# Designing an antibody against a STAS domain-containing protein

Target, a STAS domain-containing protein from Planctomycetaceae: MSTLQCTEPQTSLRVIELLSLPSEEIDAQFRQMEEVEIIDFGHVESVTSWFIASLAKSLLERTSSSPELQIVSTTDQVQRTLTACGLSEFIN

Starting antibody Fv, numbered sequentially along each chain: VH: QVQLQESGPGLVKPSETLSLTCTVSGSTSKFDLYHWVRQPPGKGLEGLGVIFLKNLTFYNSALMSRVTISKDNSKSQVSLKMSSLTAADTAVYYCARFDFDTGNDVWGQGTTVTVSS VL: DIQMTQSPSSLSASLGDRVTISCSASQGINNMLNWYQQKPDGTVKLLIYYASKLQSGVPSRFSGSGSGTDYTLTISSLQPEDIATYYCQQDYDLPATFGGGTKLEIK

Structure prediction before any mutation:
Amino acid sequence: MSTLQCTEPQTSLRVIELLSLPSEEIDAQFRQMEEVEIIDFGHVESVTSWFIASLAKSLLERTSSSPELQIVSTTDQVQRTLTACGLSEFIN
Amino acid sequence: QVQLQESGPGLVKPSETLSLTCTVSGSTSKFDLYHWVRQPPGKGLEGLGVIFLKNLTFYNSALMSRVTISKDNSKSQVSLKMSSLTAADTAVYYCARFDFDTGNDVWGQGTTVTVSS
Amino acid sequence: DIQMTQSPSSLSASLGDRVTISCSASQGINNMLNWYQQKPDGTVKLLIYYASKLQSGVPSRFSGSGSGTDYTLTISSLQPEDIATYYCQQDYDLPATFGGGTKLEIK
């Protein structure tokens, strides 16, 4: 007899899992990031320009009531792209 | 409504640098994407590059060593510079704005650039 | 850069005909595919975005379909004002790249 698990709201987003989704679902995830505290780029070598632009827009639209957010586990390439978008303050 | 107008020289000599300006008027967003696209005579459209936000740029890989796109928000202008011109760079040059949220876009009329000695 | 292959390069059809134009991408583009119309005077207008969504003000005889690498523009009943060259364009991985174009003429 299997035990049902109660899923808690996510405070950590793993980019490698997002990249497996259709673009519409990725965009929907970015619109629902109010409680996200960590965006984790572990195992991600590169992303499409659309992905980065969509992420940048979502981060720049966050309000001061959102929790502090950090982007972790980035490659040098991803870090340079985020810095060009003005998002270096989020990189840990 | 957003309106775009390209401006720049009509005639340029080979080996020189092309400078074009796209003047943007109307209701814009900081999340608009701006494209430069060209069309050589009798040929199709060729994307040159894109600028998003302050300085996030993506260039056509065949041209990236010669092309720079920049934005001046205080003047509502998007600029294209292209160095080392040859006759193959003769084309109509368009700027276009893409609204990231709606998929709506707007194109300028285009400006003709002729590269000739 | 993602290569876009468009076919046919030219097409001649009668008024009222159903017209289809094909576009193939060198890799999956996740429906980030646009269709543009360029009139003979050079004016460029977006018809379809996100593979199948009709731009505001575009007649409903235009439709788009497809997924993955393969996409289609359809004109259900050709009208005189549809004389133009049609381009597909991906914006999945920037810079946006265009197909070679399809010149549409009326017989």

All structures and outcomes here are computed predictions, and none has been tested experimentally.

## Candidate 1

How does VL Lys53Val affect binding?

Result: Predicted binding is essentially unchanged. In CDR-L2, lysine only grazes target Glu24, and valine makes no stable contact, so there seems to be little to lose. The starting sequence remains the working design.

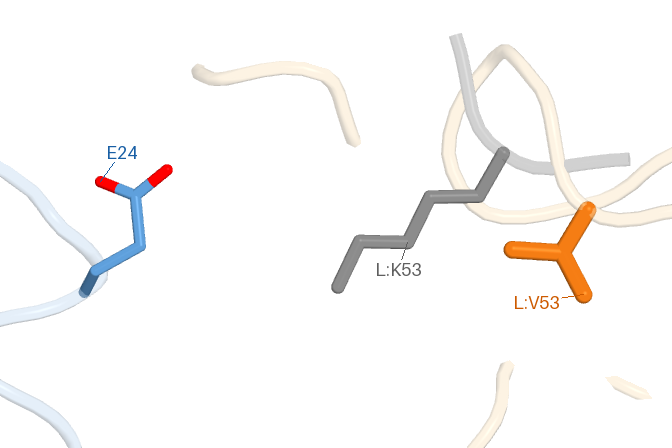
VL Lys53Val near target Glu24, with the old side chain gray, the new one orange and target residues blue. Throughout, dashed lines are the polar contacts of just the one model drawn; the text follows the consensus of the predictions, so the two can differ.

## Candidate 2

After VH Leu56Met and VL Tyr50Leu, how well does the antibody bind?

Result: Better than before, the prediction suggests. In CDR-H2, Leu56 touches target Cys85, while the longer, flexible methionine also reaches target Ile52 and Ala53. VL Leu50 still rests against target Glu24 but lacks tyrosine's hydrogen bond to its backbone. Wider hydrophobic contact may outweigh that loss, though neither mutation is tested alone. Both enter the working design.

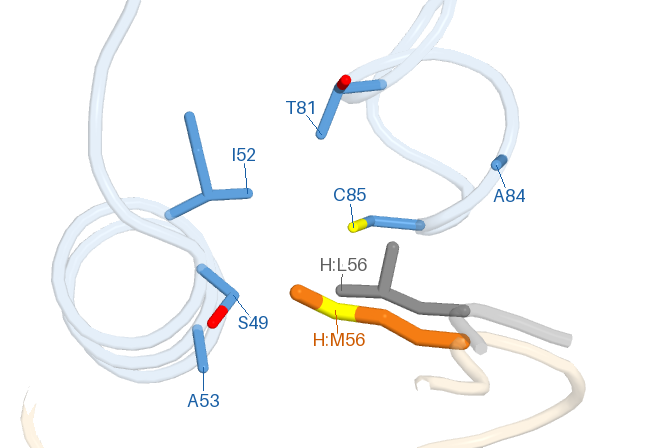
VH Leu56Met with target Ser49, Ile52, Ala53 and Cys85.

## Candidate 3

Is binding gained or reduced with VH Phe31Gln and VL Asn31Gly?

Result: Predicted binding is reduced. The CDR-H1 phenylalanine lies against target Lys57, Leu60 and Glu61. With glutamine, the antibody adopts a different pose, placing this residue by target Trp50 and Ala53. VL position 31 has no stable contact either way. The ring may help hold the original pose, and the working design keeps both earlier residues.

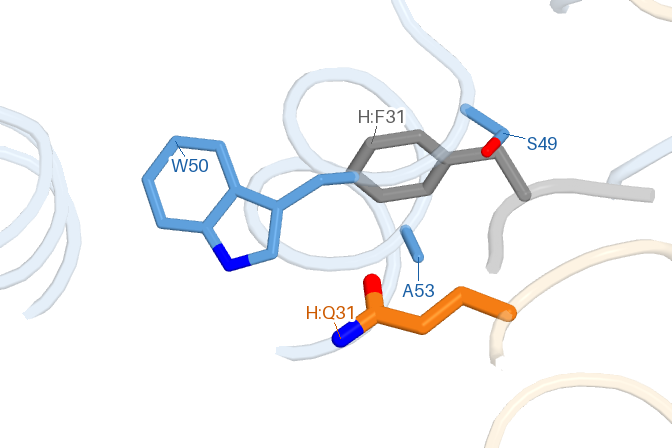
VH Phe31Gln with target Ser49, Trp50 and Ala53, the old binder overlaid on the new pose.

## Candidate 4

Can you order VL Leu94Phe without worrying about losing binding?

Result: Yes, binding is predicted to improve. This CDR-L3 position keeps its packing and backbone hydrogen bond with target Ser49, and phenylalanine also reaches target Trp50. That added nonpolar contact plausibly explains the gain. Phe94 joins the working design.

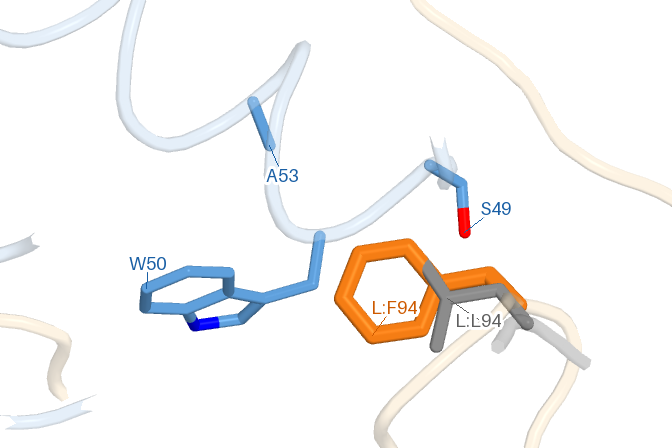
VL Leu94Phe with target Ser49, Trp50 and Ala53.

## Candidate 5

What do VH Phe31His, VH Leu53Tyr and VL Phe94Val do to binding?

Result: Predicted binding is severely impaired. The original residues cover target Lys57, Leu60, Glu61, Ser49 and Trp50. The replacements are more polar or smaller, which may weaken both ends of the site. No reliable pose emerges, so contacts cannot identify the cause. The working design stands.

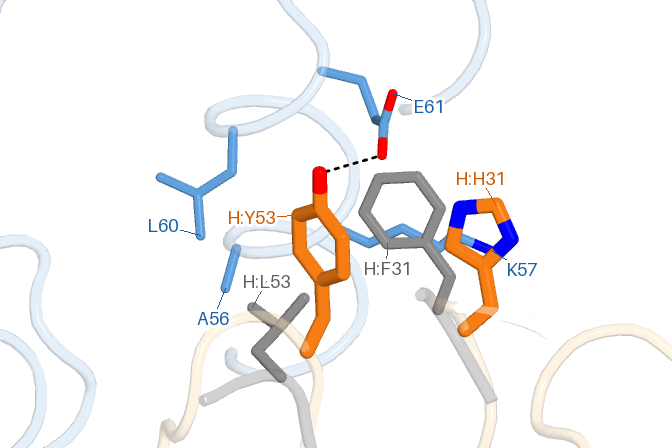
VH Phe31His and Leu53Tyr with target Ala56, Lys57, Leu60 and Glu61.

## Candidate 6

How well does the antibody bind after VH Phe31Gly, Phe52Leu and Asp101Phe?

Result: Less well than before, by prediction. Glycine barely reaches target Lys57, while Leu52 preserves the contact with target Ala53. In CDR-H3, Phe101 gives up aspartate's salt bridge to target Lys57 and lies against target Ser23, Asp27 and Trp50. VH Phe100 also loses target Lys57, so poorer coverage of that lysine is a possible cause. None is kept.

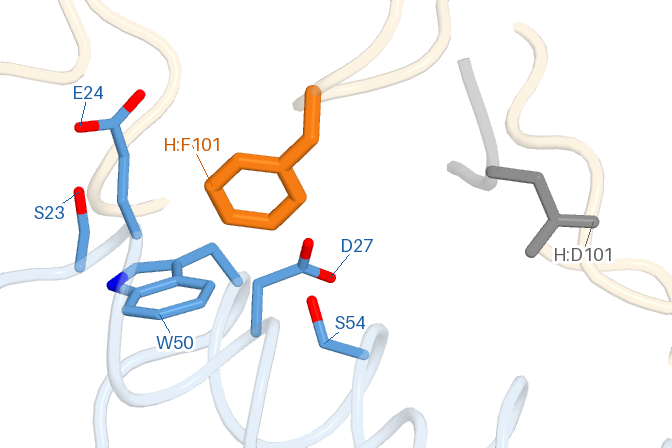
VH Asp101Phe with target Ser23, Asp27 and Trp50, the old binder overlaid on the new pose.

## Candidate 7

Do VH Asp101Trp and VL Tyr92Thr raise or lower binding?

Result: They lower predicted binding sharply. Tryptophan hydrogen-bonds to target Asp27 and Ser54 but cannot form the salt bridge to target Lys57. VL Thr92 keeps the backbone bond to target Thr48 and adds one to target Trp50, without tyrosine's packing. The pose shifts, and VH Phe100 loses target Ala53 and Lys57, suggesting that the bulky newcomer crowds its neighbour. Both mutations are dropped.

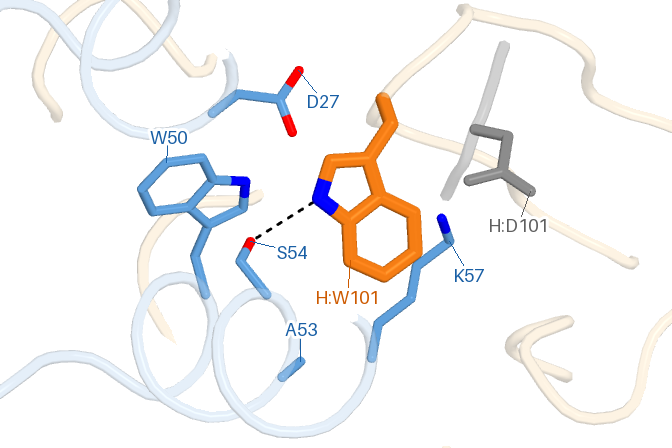
VH Asp101Trp with target Asp27, Ser54 and Lys57, the old binder overlaid on the new pose.

## Candidate 8

Is it safe for binding to order VH Gly103Arg with VL Tyr92Asp and Ala96Gly?

Result: Yes, the computed binding improves. Where glycine has no stable contact, Arg103 forms a salt bridge with target Asp27 and leans on target Trp50. VL Asp92 retains tyrosine's contacts with target Thr48, adding another hydrogen bond there and a backbone bond to target Trp50. VL position 96 makes no lasting contact either way. The new polar pairings may share the credit, and all three mutations enter the working design.

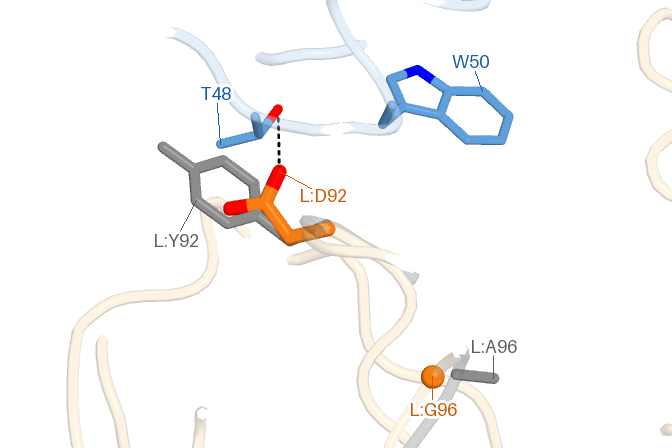
VL Tyr92Asp and Ala96Gly with target Thr48 and Trp50.

## Candidate 9

How does binding respond to VH Phe31Trp, VH Asp101Arg and VL Leu50Phe?

Result: It is predicted to stay about the same. Trp31 covers the same target residues as phenylalanine, and VL Phe50 still touches target Glu24. Arg101 trades the salt bridge with target Lys57 for one with target Asp27, but sits near the positive target Arg31 and Lys57. Gains and losses may cancel. The working design is unchanged.

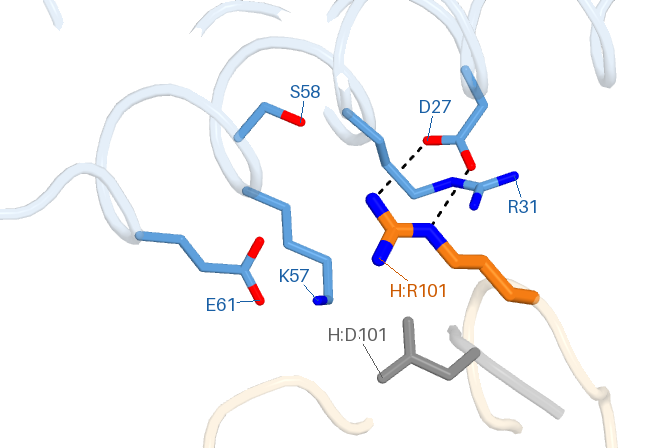
VH Asp101Arg with target Asp27, Arg31, Lys57 and Glu61.

## Candidate 10

After VL Met32Asn, how well does the antibody bind?

Result: About as well as before, in the prediction. The CDR-L1 methionine touches target Ser23 and Trp50, whereas asparagine only hydrogen-bonds to that serine. A polar bond apparently compensates for the lost packing. The working design retains methionine.

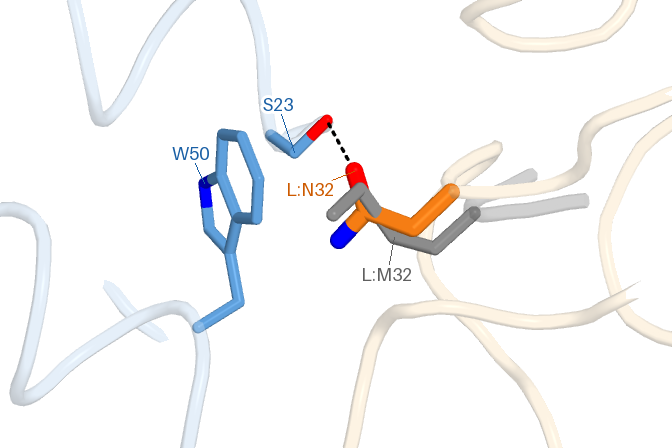
VL Met32Asn with target Ser23 and Trp50.

## Candidate 11

Is binding gained or reduced with VL Leu50Tyr and Phe94Leu?

Result: Predicted binding is gained. Both mutations restore starting residues, now in altered surroundings. Tyr50 keeps the contact with target Glu24 and hydrogen-bonds to target Asp27, which leucine cannot do. Leu94 now reaches target Trp50 as well as Ser49, so that contact does not require a ring. VH Asp101 adds a salt bridge to target Arg31. The best residue seems to depend on its neighbours, and both reversions enter the working design.

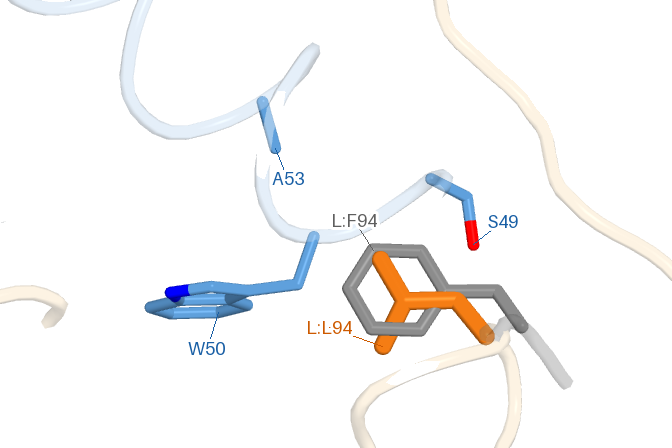
VL Phe94Leu with target Ser49, Trp50 and Ala53.

## Candidate 12

Can you order VH Asp101Phe, VH Arg103Leu and VL Asp92Glu without risking binding?

Result: No, binding is expected to drop steeply. Phenylalanine cannot reproduce Asp101's salt bridges to target Arg31 and Lys57. Leucine shortens the side chain resting on target Trp50, and glutamate lengthens the one bonded to target Thr48. Any of these could matter, but no dependable pose emerges to show which. The working design stands.

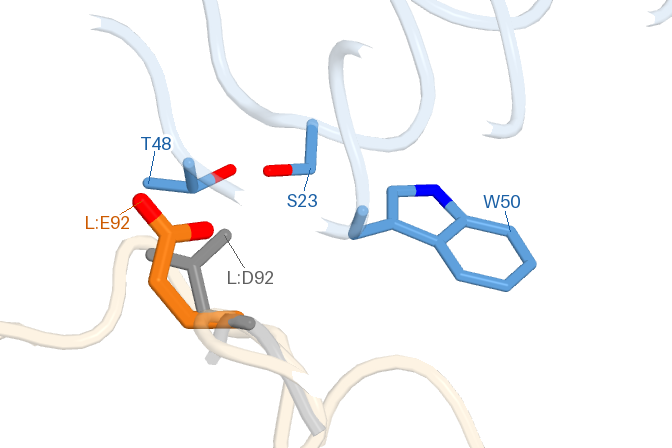
VL Asp92Glu with target Ser23, Thr48 and Trp50, the variant overlaid on the earlier design's pose.

## Candidate 13

What effect do VH Leu53Glu and VL Tyr50Trp have on binding?

Result: Predicted binding is impaired. Glu53 still touches target Leu60, but brings a charge to a hydrophobic partner. VL Trp50 lies against target Glu24 and Asp27 without tyrosine's hydrogen bond. Either mismatch could be responsible, and neither mutation is kept.

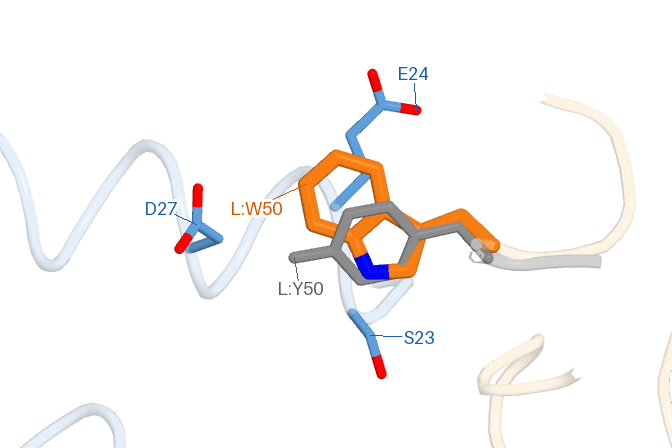
VL Tyr50Trp with target Ser23, Glu24 and Asp27.

## Candidate 14

How well does the antibody bind with VH Phe52Ile and Phe100Trp?

Result: Less well, according to the prediction. Phe52 rests on target Ala53 and Lys57, while isoleucine only brushes the alanine. Trp100 keeps phenylalanine's contacts and adds a backbone bond to target Arg31, but VH Leu33 and Arg103 lose target Trp50. Looser packing overall may explain the decline. The working design keeps both phenylalanines.

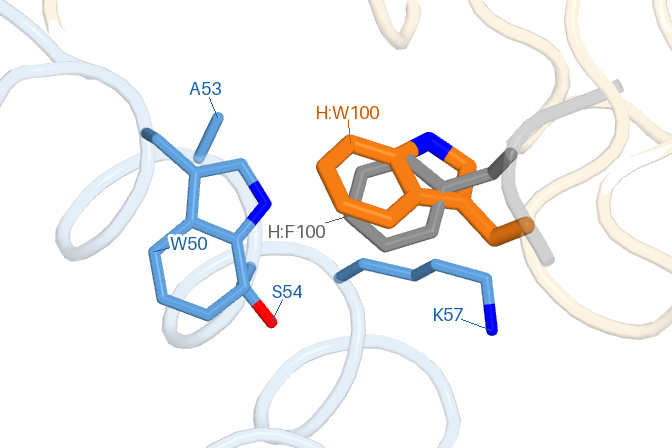
VH Phe100Trp with target Trp50, Ala53, Ser54 and Lys57.

## Candidate 15

Do VH Leu53Phe and VL Tyr50Ser strengthen or weaken binding?

Result: They weaken predicted binding. Phe53 maintains leucine's contact with target Leu60, but VH Phe31 loses its own. The small VL Ser50 scarcely reaches target Glu24 and has no bond to target Asp27. Both chains may therefore fit less snugly, and neither mutation is adopted.

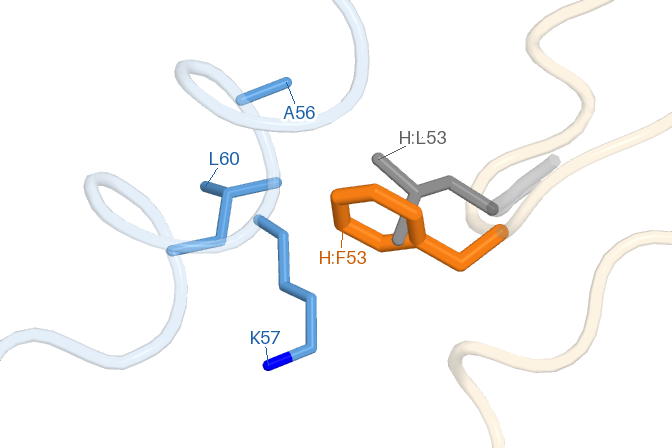
VH Leu53Phe with target Ala56, Lys57 and Leu60.

## What this target wants

The best design overall is candidate 11, predicted to bind far better than the start. It carries VH Leu56Met and Gly103Arg with VL Tyr92Asp and Ala96Gly.

Final sequence: VH: QVQLQESGPGLVKPSETLSLTCTVSGSTSKFDLYHWVRQPPGKGLEGLGVIFLKNMTFYNSALMSRVTISKDNSKSQVSLKMSSLTAADTAVYYCARFDFDTRNDVWGQGTTVTVSS VL: DIQMTQSPSSLSASLGDRVTISCSASQGINNMLNWYQQKPDGTVKLLIYYASKLQSGVPSRFSGSGSGTDYTLTISSLQPEDIATYYCQQDDDLPGTFGGGTKLEIK

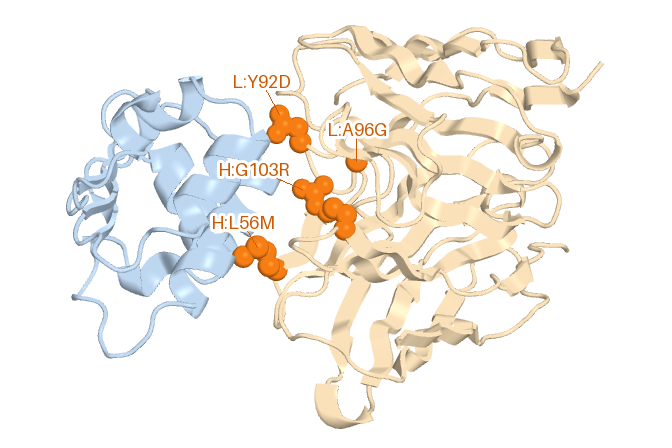
The final complex, with the target pale blue, the binder pale orange and side chains that differ from the start as orange spheres.

The predictions favor broad packing on the target's helical face. Target Trp50 is surrounded by VH Leu33, Phe100 and Arg103 and VL Met32 and Leu94. Aromatic rings at VH 31, 52 and 100 cover target Lys57 and its neighbours, while the aliphatic VH Leu53 and Met56 suit target Leu60 and Cys85.

Around that core, they favor matched polar groups: VH Asp101 between target Arg31 and Lys57, VL Tyr50 beside target Glu24 and Asp27, and VL Asp92 at target Thr48. VL 32 and 53 tolerate the substitutions tried.

The changes to avoid are small or polar residues at VH 31, smaller aliphatics at VH 52, uncharged aromatics at VH 101 and departures from leucine at VH 53. Each appears only alongside other mutations, so these warnings are inferences.